Interviewer: The target is a TEP-1 C-terminal beta-propeller domain-containing protein from Nostocales, possibly a single domain of it: MALTPDGKTVIYHSYNTIKIWDLVTGTESFTLQGHSSLVEAIALTPDGKTLISASRDNTIKIWDLATRKEIATFTGESPINCCTVAPDGVTIVAGEESGRLHFLRLQGKVTDE

The starting antibody Fv, numbered sequentially along each chain, is: VH: QVQLVQSGAEVKKPGSSVKVSCKASGGSSRNLFISWVRQAPGQGLEWMGWIISVFGMTNYAQKFQGRVIITADESSNTAYMELNSLKSEDTAVYYCAKGPEYEEPGLEIDDPDRFAIWGQGTMVTVSS VL: DIVLTQTPLSLPVSLGDQASISCRSSQSLVDSYGNNYLHWYLQKPGQSPKLLIYKVSNRESGVPDRFSGSGSGTDFTLKISRVEAEDLGVYFCSQVTQTLRATFGAGTKLELK

Predicted starting complex, target first:
Amino acid sequence: MALTPDGKTVIYHSYNTIKIWDLVTGTESFTLQGHSSLVEAIALTPDGKTLISASRDNTIKIWDLATRKEIATFTGESPINCCTVAPDGVTIVAGEESGRLHFLRLQGKVTDE
Amino acid sequence: QVQLVQSGAEVKKPGSSVKVSCKASGGSSRNLFISWVRQAPGQGLEWMGWIISVFGMTNYAQKFQGRVIITADESSNTAYMELNSLKSEDTAVYYCAKGPEYEEPGLEIDDPDRFAIWGQGTMVTVSS
Amino acid sequence: DIVLTQTPLSLPVSLGDQASISCRSSQSLVDSYGNNYLHWYLQKPGQSPKLLIYKVSNRESGVPDRFSGSGSGTDFTLKISRVEAEDLGVYFCSQVTQTLRATFGAGTKLELK
């Protein structure tokens, strides 16, 4: 579970989805869908704008919370059971159930442009 | 792409210390995961330890625990290896190395399970 | 700790020969998902080591297809189908544990007869 820096939004995972709850209105704002298996971990960037999710579907997904879209996906070789955002706000460390680590860095643009 | 450039050769006396630098340049080389490996003349490769600079986390080979200090300066993209209490058997070429960097849409990935990028090596000679 | 044993330690060849280098691990290097983390490096005289093959059989970019790797678990082989002058040097196998602690084989010197 994660709380946005402004204290107005709660983010949590429910099986293979990620739910965004608006504390001001007391209602579920929206659901992020895309993982095909259990979401094991989520992490939020310090600015509260980008969400990272790790799943037993062997993927890390990066979400833009303003647009509600998946903006990047990394596929590992086994279930990914943990993730965190480094103090720099752009480096993500992810751990596979196998024990492998990956260092991912968020880019300002898509490489296939 | 990413290049690792090390400081120049050094000649040291027994009992002294040496500090070798390793500067990353090119590519997106910030927040280094850097390993140090040495090679005595005519010998094989020996892993010494690593640093994950963004966390300041280190891990040292048992043989060097207590004598080696690995640090990083993120502002200069430079890692350092300091070896204390030098002995003649510490005469070796010291390398820094890192895993491959590659891209996927929206992400750069650094995999630490192999050494794809090596510095040029720094010869350290310990003699009286 | 994991010990890598290379054979032979010296391999005299003529140019154009096929060469085969063995690496044996003291422990299985295959994880529960079938992934093997055995790598091969070439060090030419006066140069830094160069990654040739990663995860048993994957050639690093720019490595000629005359290099091939095979094996699983504890027994691994590097083959050079037709030795060229630029292939001479010392070959090392290597592994990295789940805690990112590396070990290297003692090396195999490929040299002219």

Designer: Every structure and binding change here is a computational prediction, not an observation.

Interviewer: What is the predicted net effect of heavy F55K+E104M+G106D?

Designer: A large loss, with no reliable pose. In CDR-H2, F55 originally rests on target A86 and V93, a nonpolar patch that probably suits lysine poorly. In CDR-H3, G106 makes a backbone hydrogen bond with target Q107, while E104 only grazes the target. The blame cannot be divided.

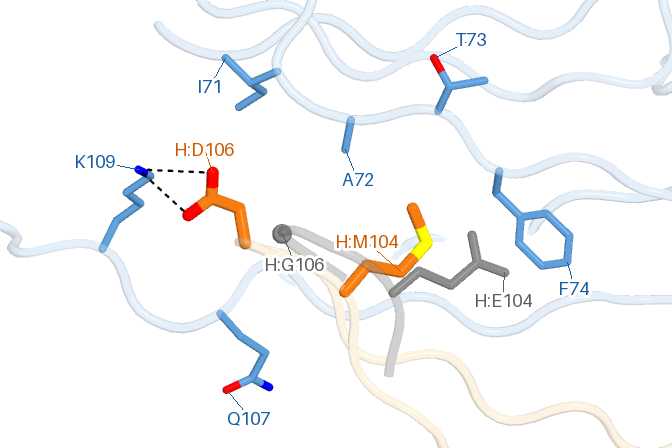
Heavy G106D and E104M near target T73, F74 and Q107, with old side chains gray, new ones orange and the target blue. Here and below, any dashes link polar atoms that lie close in one sampled model; the text goes by what most predictions agree on, which may be fewer bonds.

Interviewer: How does heavy R30W+N31D+D113G compare with the running best?

Designer: It falls far short in predicted affinity, and its pose is uncertain. The original residues only brush target R105, T91 and R100, respectively, so their contacts don't explain the loss.

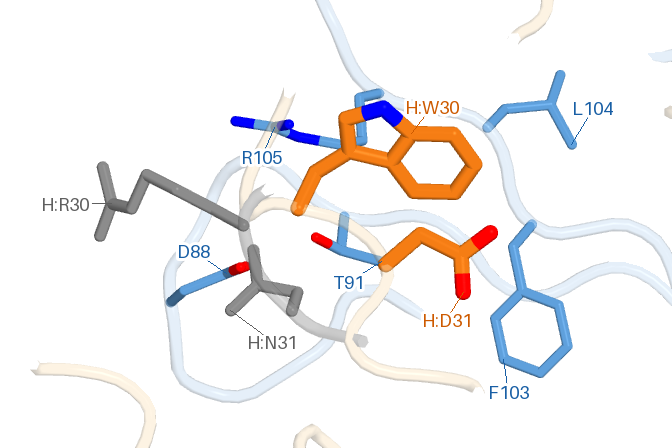
Heavy R30W and N31D, laid onto the earlier pose, near target T91 and R105.

Interviewer: Would heavy G106Y+L107S with light Y37E mature affinity?

Designer: No, predicted affinity erodes badly and no dependable pose emerges. Besides replacing the glycine, this removes the leucine lying against target I62, A72 and L106, and the tyrosine against target R100. Lost packing may contribute.

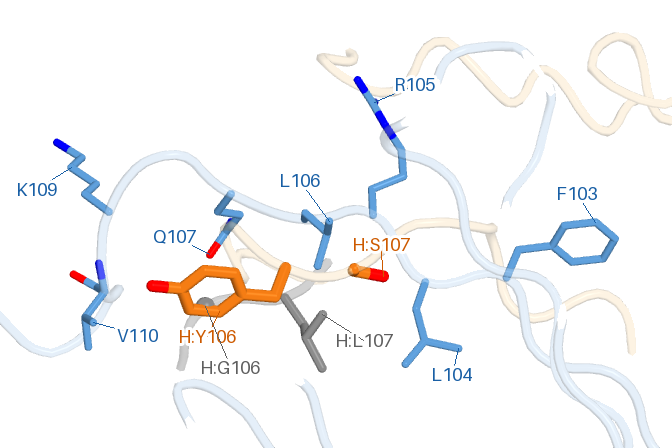
Heavy L107S and G106Y, laid onto the earlier pose, near target L106 and Q107.

Interviewer: Does heavy D111F gain or lose affinity?

Designer: It is predicted to lose a great deal. This CDR-H3 aspartate hydrogen-bonds to target H102, which phenylalanine's side chain cannot do, but without a trustworthy pose the cause stays open.

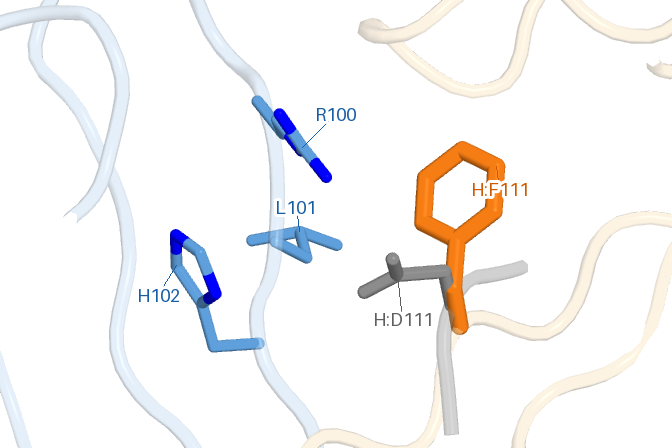
Heavy D111F near target R100, L101 and H102.

Interviewer: Heavy F33Q: keep or toss?

Designer: Toss; predicted binding worsens sharply, leaving no convincing pose. F33 in CDR-H1 sits against target F103, and a polar amide is probably a poor partner for that ring.

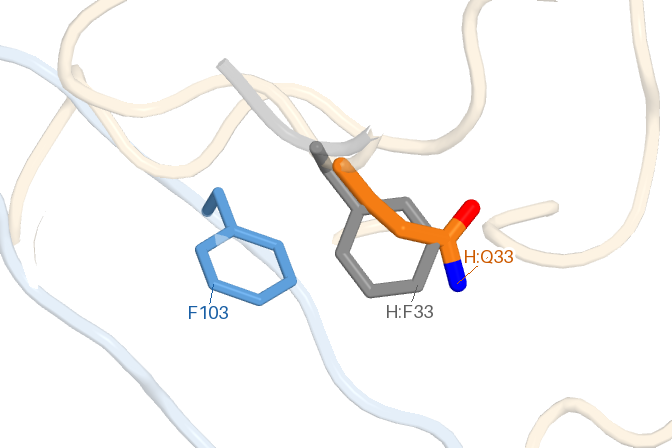
Heavy F33Q, laid onto the earlier pose, beside target F103.

Interviewer: What is the net effect of heavy I52D+L107I+I109S?

Designer: A large predicted loss, again without a settled pose. Originally I52 meets target F103, and I109 meets target F74 and L104. Making both polar plausibly undermines that packing, though the reshaped side chain at heavy 107 could also matter.

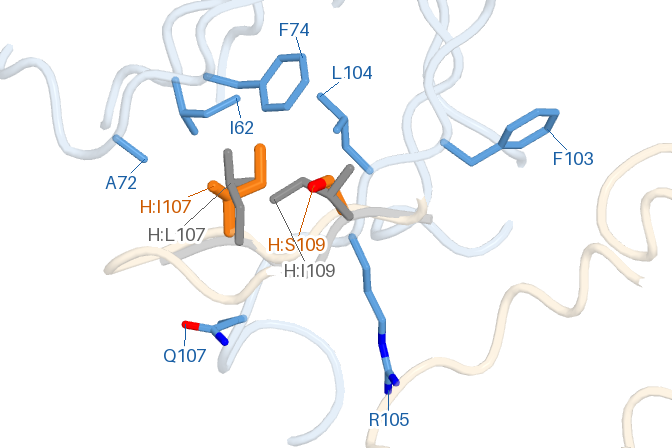
Heavy L107I and I109S near target I62, A72, F74 and L104.

Interviewer: How does heavy R30N compare?

Designer: It closely matches the running best in predicted affinity and is not carried forward. Both side chains only skim target R105, so the arginine appears dispensable.

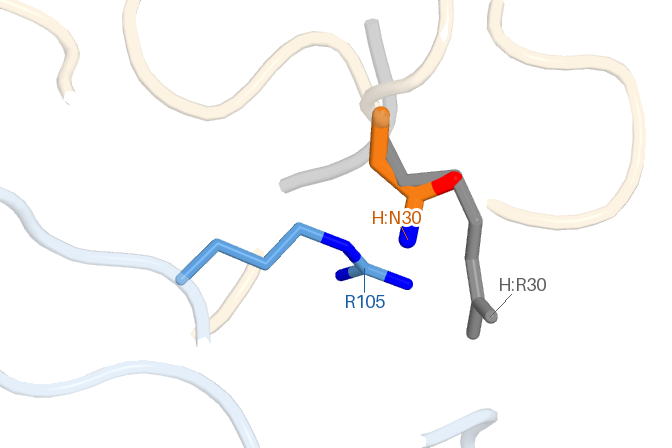
Heavy R30N near target R105.

Interviewer: Would heavy I109W be an affinity-maturing mutation?

Designer: No, predicted affinity stays flat, so I109 remains. Tryptophan covers target F74 and L104 as isoleucine does, suggesting room for a larger hydrophobe. New contacts appear, including light T97 to target R100, but heavy D110 and D111 lose their hydrogen bonds to target F103 and H102.

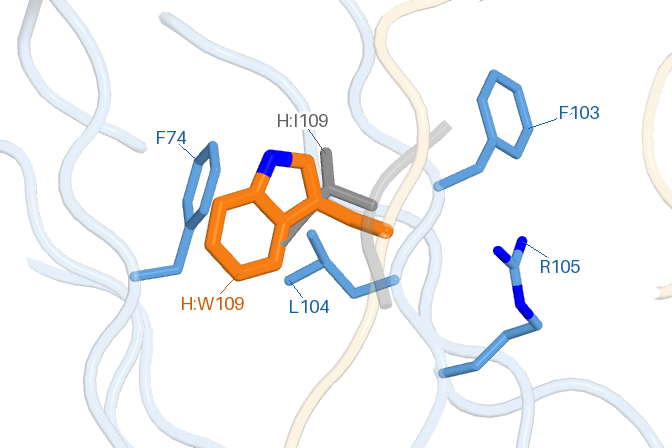
Heavy I109W beside target F74 and L104.

Interviewer: Does heavy D111I gain or lose?

Designer: It loses heavily in the prediction, with no reliable pose. Both hydrophobic replacements here fail, yet the previous round sheds the bond to target H102 at no net cost. Perhaps the aspartate matters more for loop shape or solvent exposure.

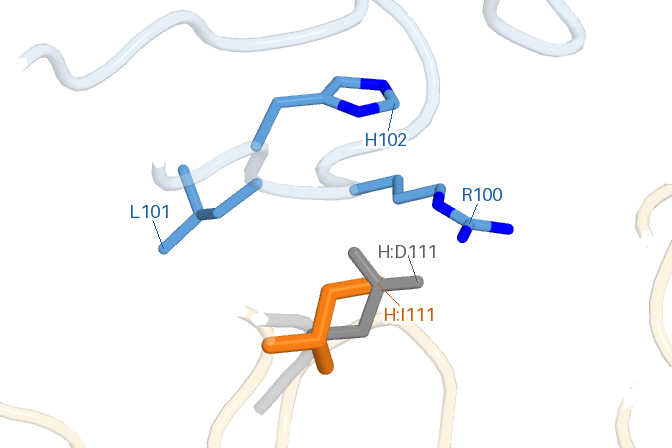
Heavy D111I near target R100, L101 and H102.

Interviewer: Heavy D110F: keep or toss?

Designer: Keep; predicted binding improves, making this the running best. The backbone hydrogen bond with target F103 survives, and the new ring also packs against that residue. Aromatic contact likely explains the gain, which comes despite heavy D111 losing its bond to target H102.

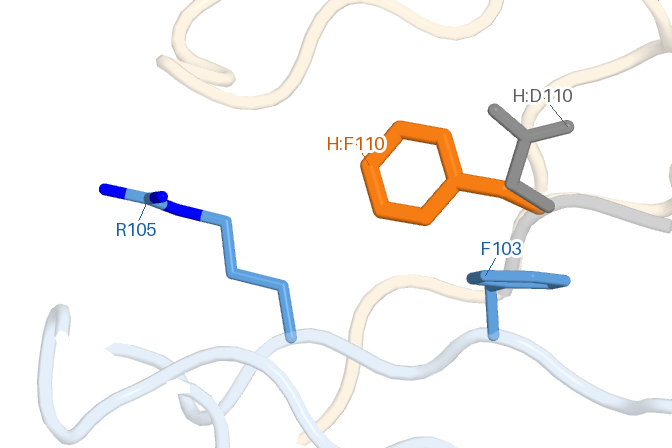
Heavy D110F beside target F103 and R105.

Interviewer: What is the net effect of adding heavy N31T?

Designer: None is predicted, so N31 stays. Threonine turns a glancing contact with target T91 into a hydrogen bond, but such a bond may merely replace one with water.

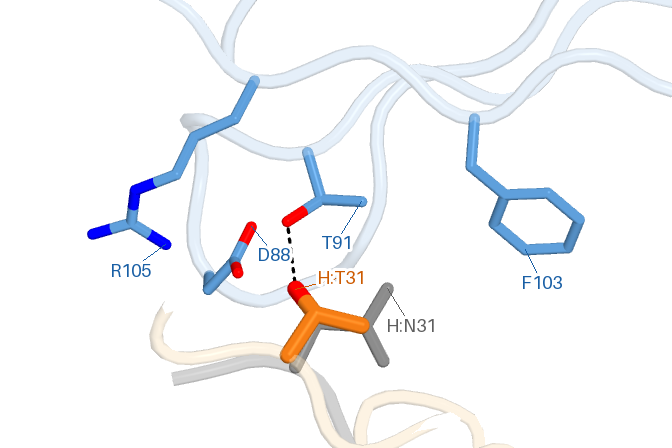
Heavy N31T near target D88 and T91.

Interviewer: How does light Y33N compare with the running best?

Designer: They are about level in predicted affinity, and it is not adopted. The CDR-L1 tyrosine lies across target S78, P79, E97 and S98 and hydrogen-bonds to E97. Asparagine instead bonds to target S78, while light N35 gains a bond to target E77, perhaps offsetting the lost packing.

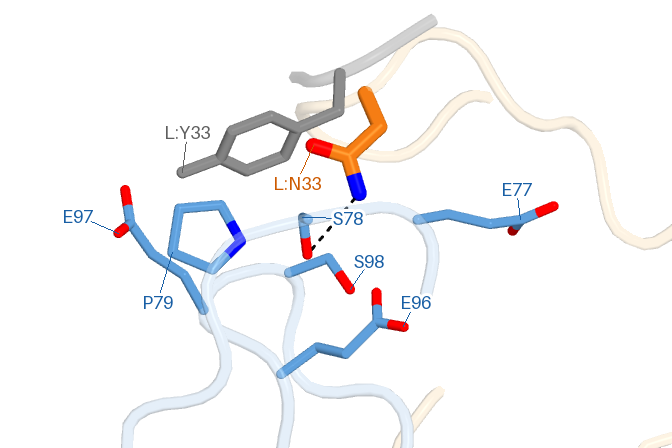
Light Y33N near target E77, S78, P79 and E97.

Interviewer: Would heavy I52A with light Y33N+L100P mature affinity?

Designer: Yes, predicted affinity rises, and all three join the running best. Alanine largely withdraws from target F103, while heavy W50 now packs there and heavy F55 gains target T91 and I92. Light N33 bonds to the backbone of target E77, and light P100 gives up a faint contact with target L101. The smaller alanine may let its aromatic neighbours settle in, but only Y33N is tested alone, so no single mutation earns the credit.

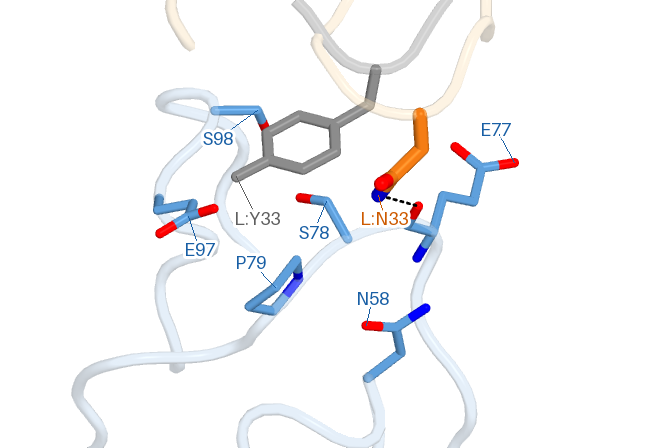
Light Y33N near target E77, S78 and E97.

Interviewer: Does heavy G106S gain or lose?

Designer: It loses much of its predicted affinity. The backbone bond with target Q107 persists, and light T99 slipping off target L101 hardly explains so large a drop. Every variant replacing this glycine fares badly, so the loop may need a backbone conformation that side chains disfavor.

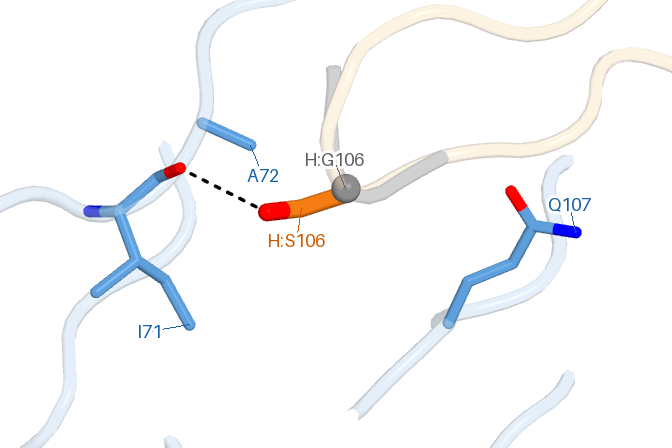
Heavy G106S near target I71, A72 and Q107.

Interviewer: Heavy F33P+E101V with light R101Q: keep or toss?

Designer: Either; predicted binding is essentially unaffected, so the running best stands. Proline still packs against target F103, while the other two positions make no steady contact before or after. Set beside heavy F33Q, this suggests nonpolar character matters more than aromaticity, although the surrounding residues now differ.

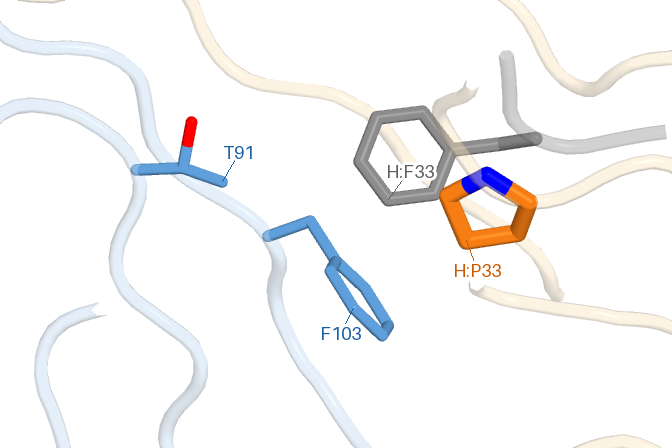
Heavy F33P near target T91 and F103.

Interviewer: What is the net effect of heavy M57V+P105W with light Q98Y?

Designer: A large predicted loss. Valine drops methionine's contact with target F103. Tryptophan reaches target T73, where proline only grazes A72, but heavy L107 loses target L104. Light 98 stays marginal. Lost packing or an altered CDR-H3 shape could be responsible.

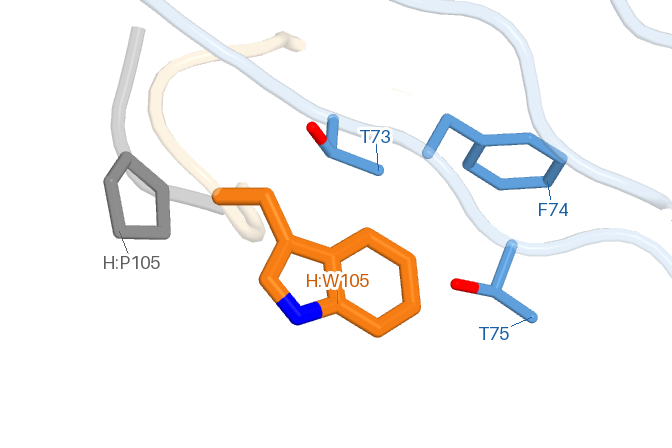
Heavy P105W near target T73, F74 and T75.

Interviewer: How does heavy V54I+F115Y with light V30L compare?

Designer: It matches the running best closely in predicted affinity and is left behind. Isoleucine keeps valine's contact with target D88 but loses T91, while heavy F110 gains target L104. Neither of the other mutated positions steadily touches the target.

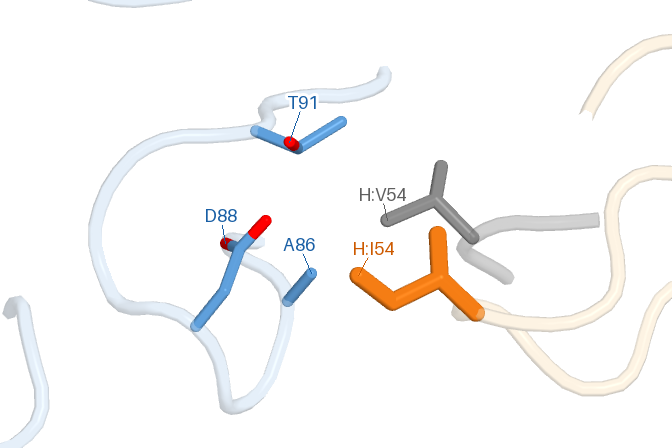
Heavy V54I near target A86, D88 and T91.

Interviewer: Which design is best overall?

Designer: The one with heavy I52A+D110F and light Y33N+L100P, predicted to bind far better than the start, with a confidently modelled interface: VH: QVQLVQSGAEVKKPGSSVKVSCKASGGSSRNLFISWVRQAPGQGLEWMGWIASVFGMTNYAQKFQGRVIITADESSNTAYMELNSLKSEDTAVYYCAKGPEYEEPGLEIFDPDRFAIWGQGTMVTVSS VL: DIVLTQTPLSLPVSLGDQASISCRSSQSLVDSNGNNYLHWYLQKPGQSPKLLIYKVSNRESGVPDRFSGSGSGTDFTLKISRVEAEDLGVYFCSQVTQTPRATFGAGTKLELK

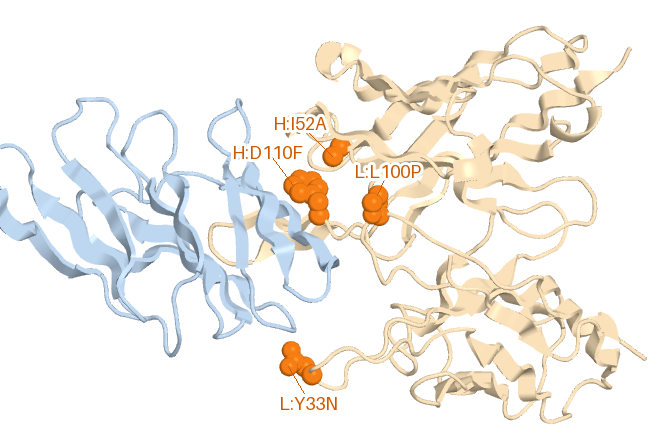
The final complex, with the target pale blue, the binder pale orange and side chains that differ from the start as orange spheres.

Interviewer: What does this target want from a binder?

Designer: The predictions favor nonpolar packing around target F103, supplied by heavy F33, W50, F55, M57, F110 and P112, with a small residue accommodated at heavy 52. They also favor CDR-H3 running along the target strand toward Q107, with backbone bonds from heavy G106, E108 and F110, and a salt bridge from E108 to target R105. Heavy 107 and 109 appear to need hydrophobic side chains for target A72, F74, L104 and L106. The light chain suits the polar side, where N33, N35, Y37 and K55 engage target E77, and Y37 and T99 meet target R100.

The predictions argue against replacing heavy G106, putting hydrophobes at heavy 111, or making the nonpolar contacts polar. An extra hydrogen bond at the rim brings no predicted gain by itself.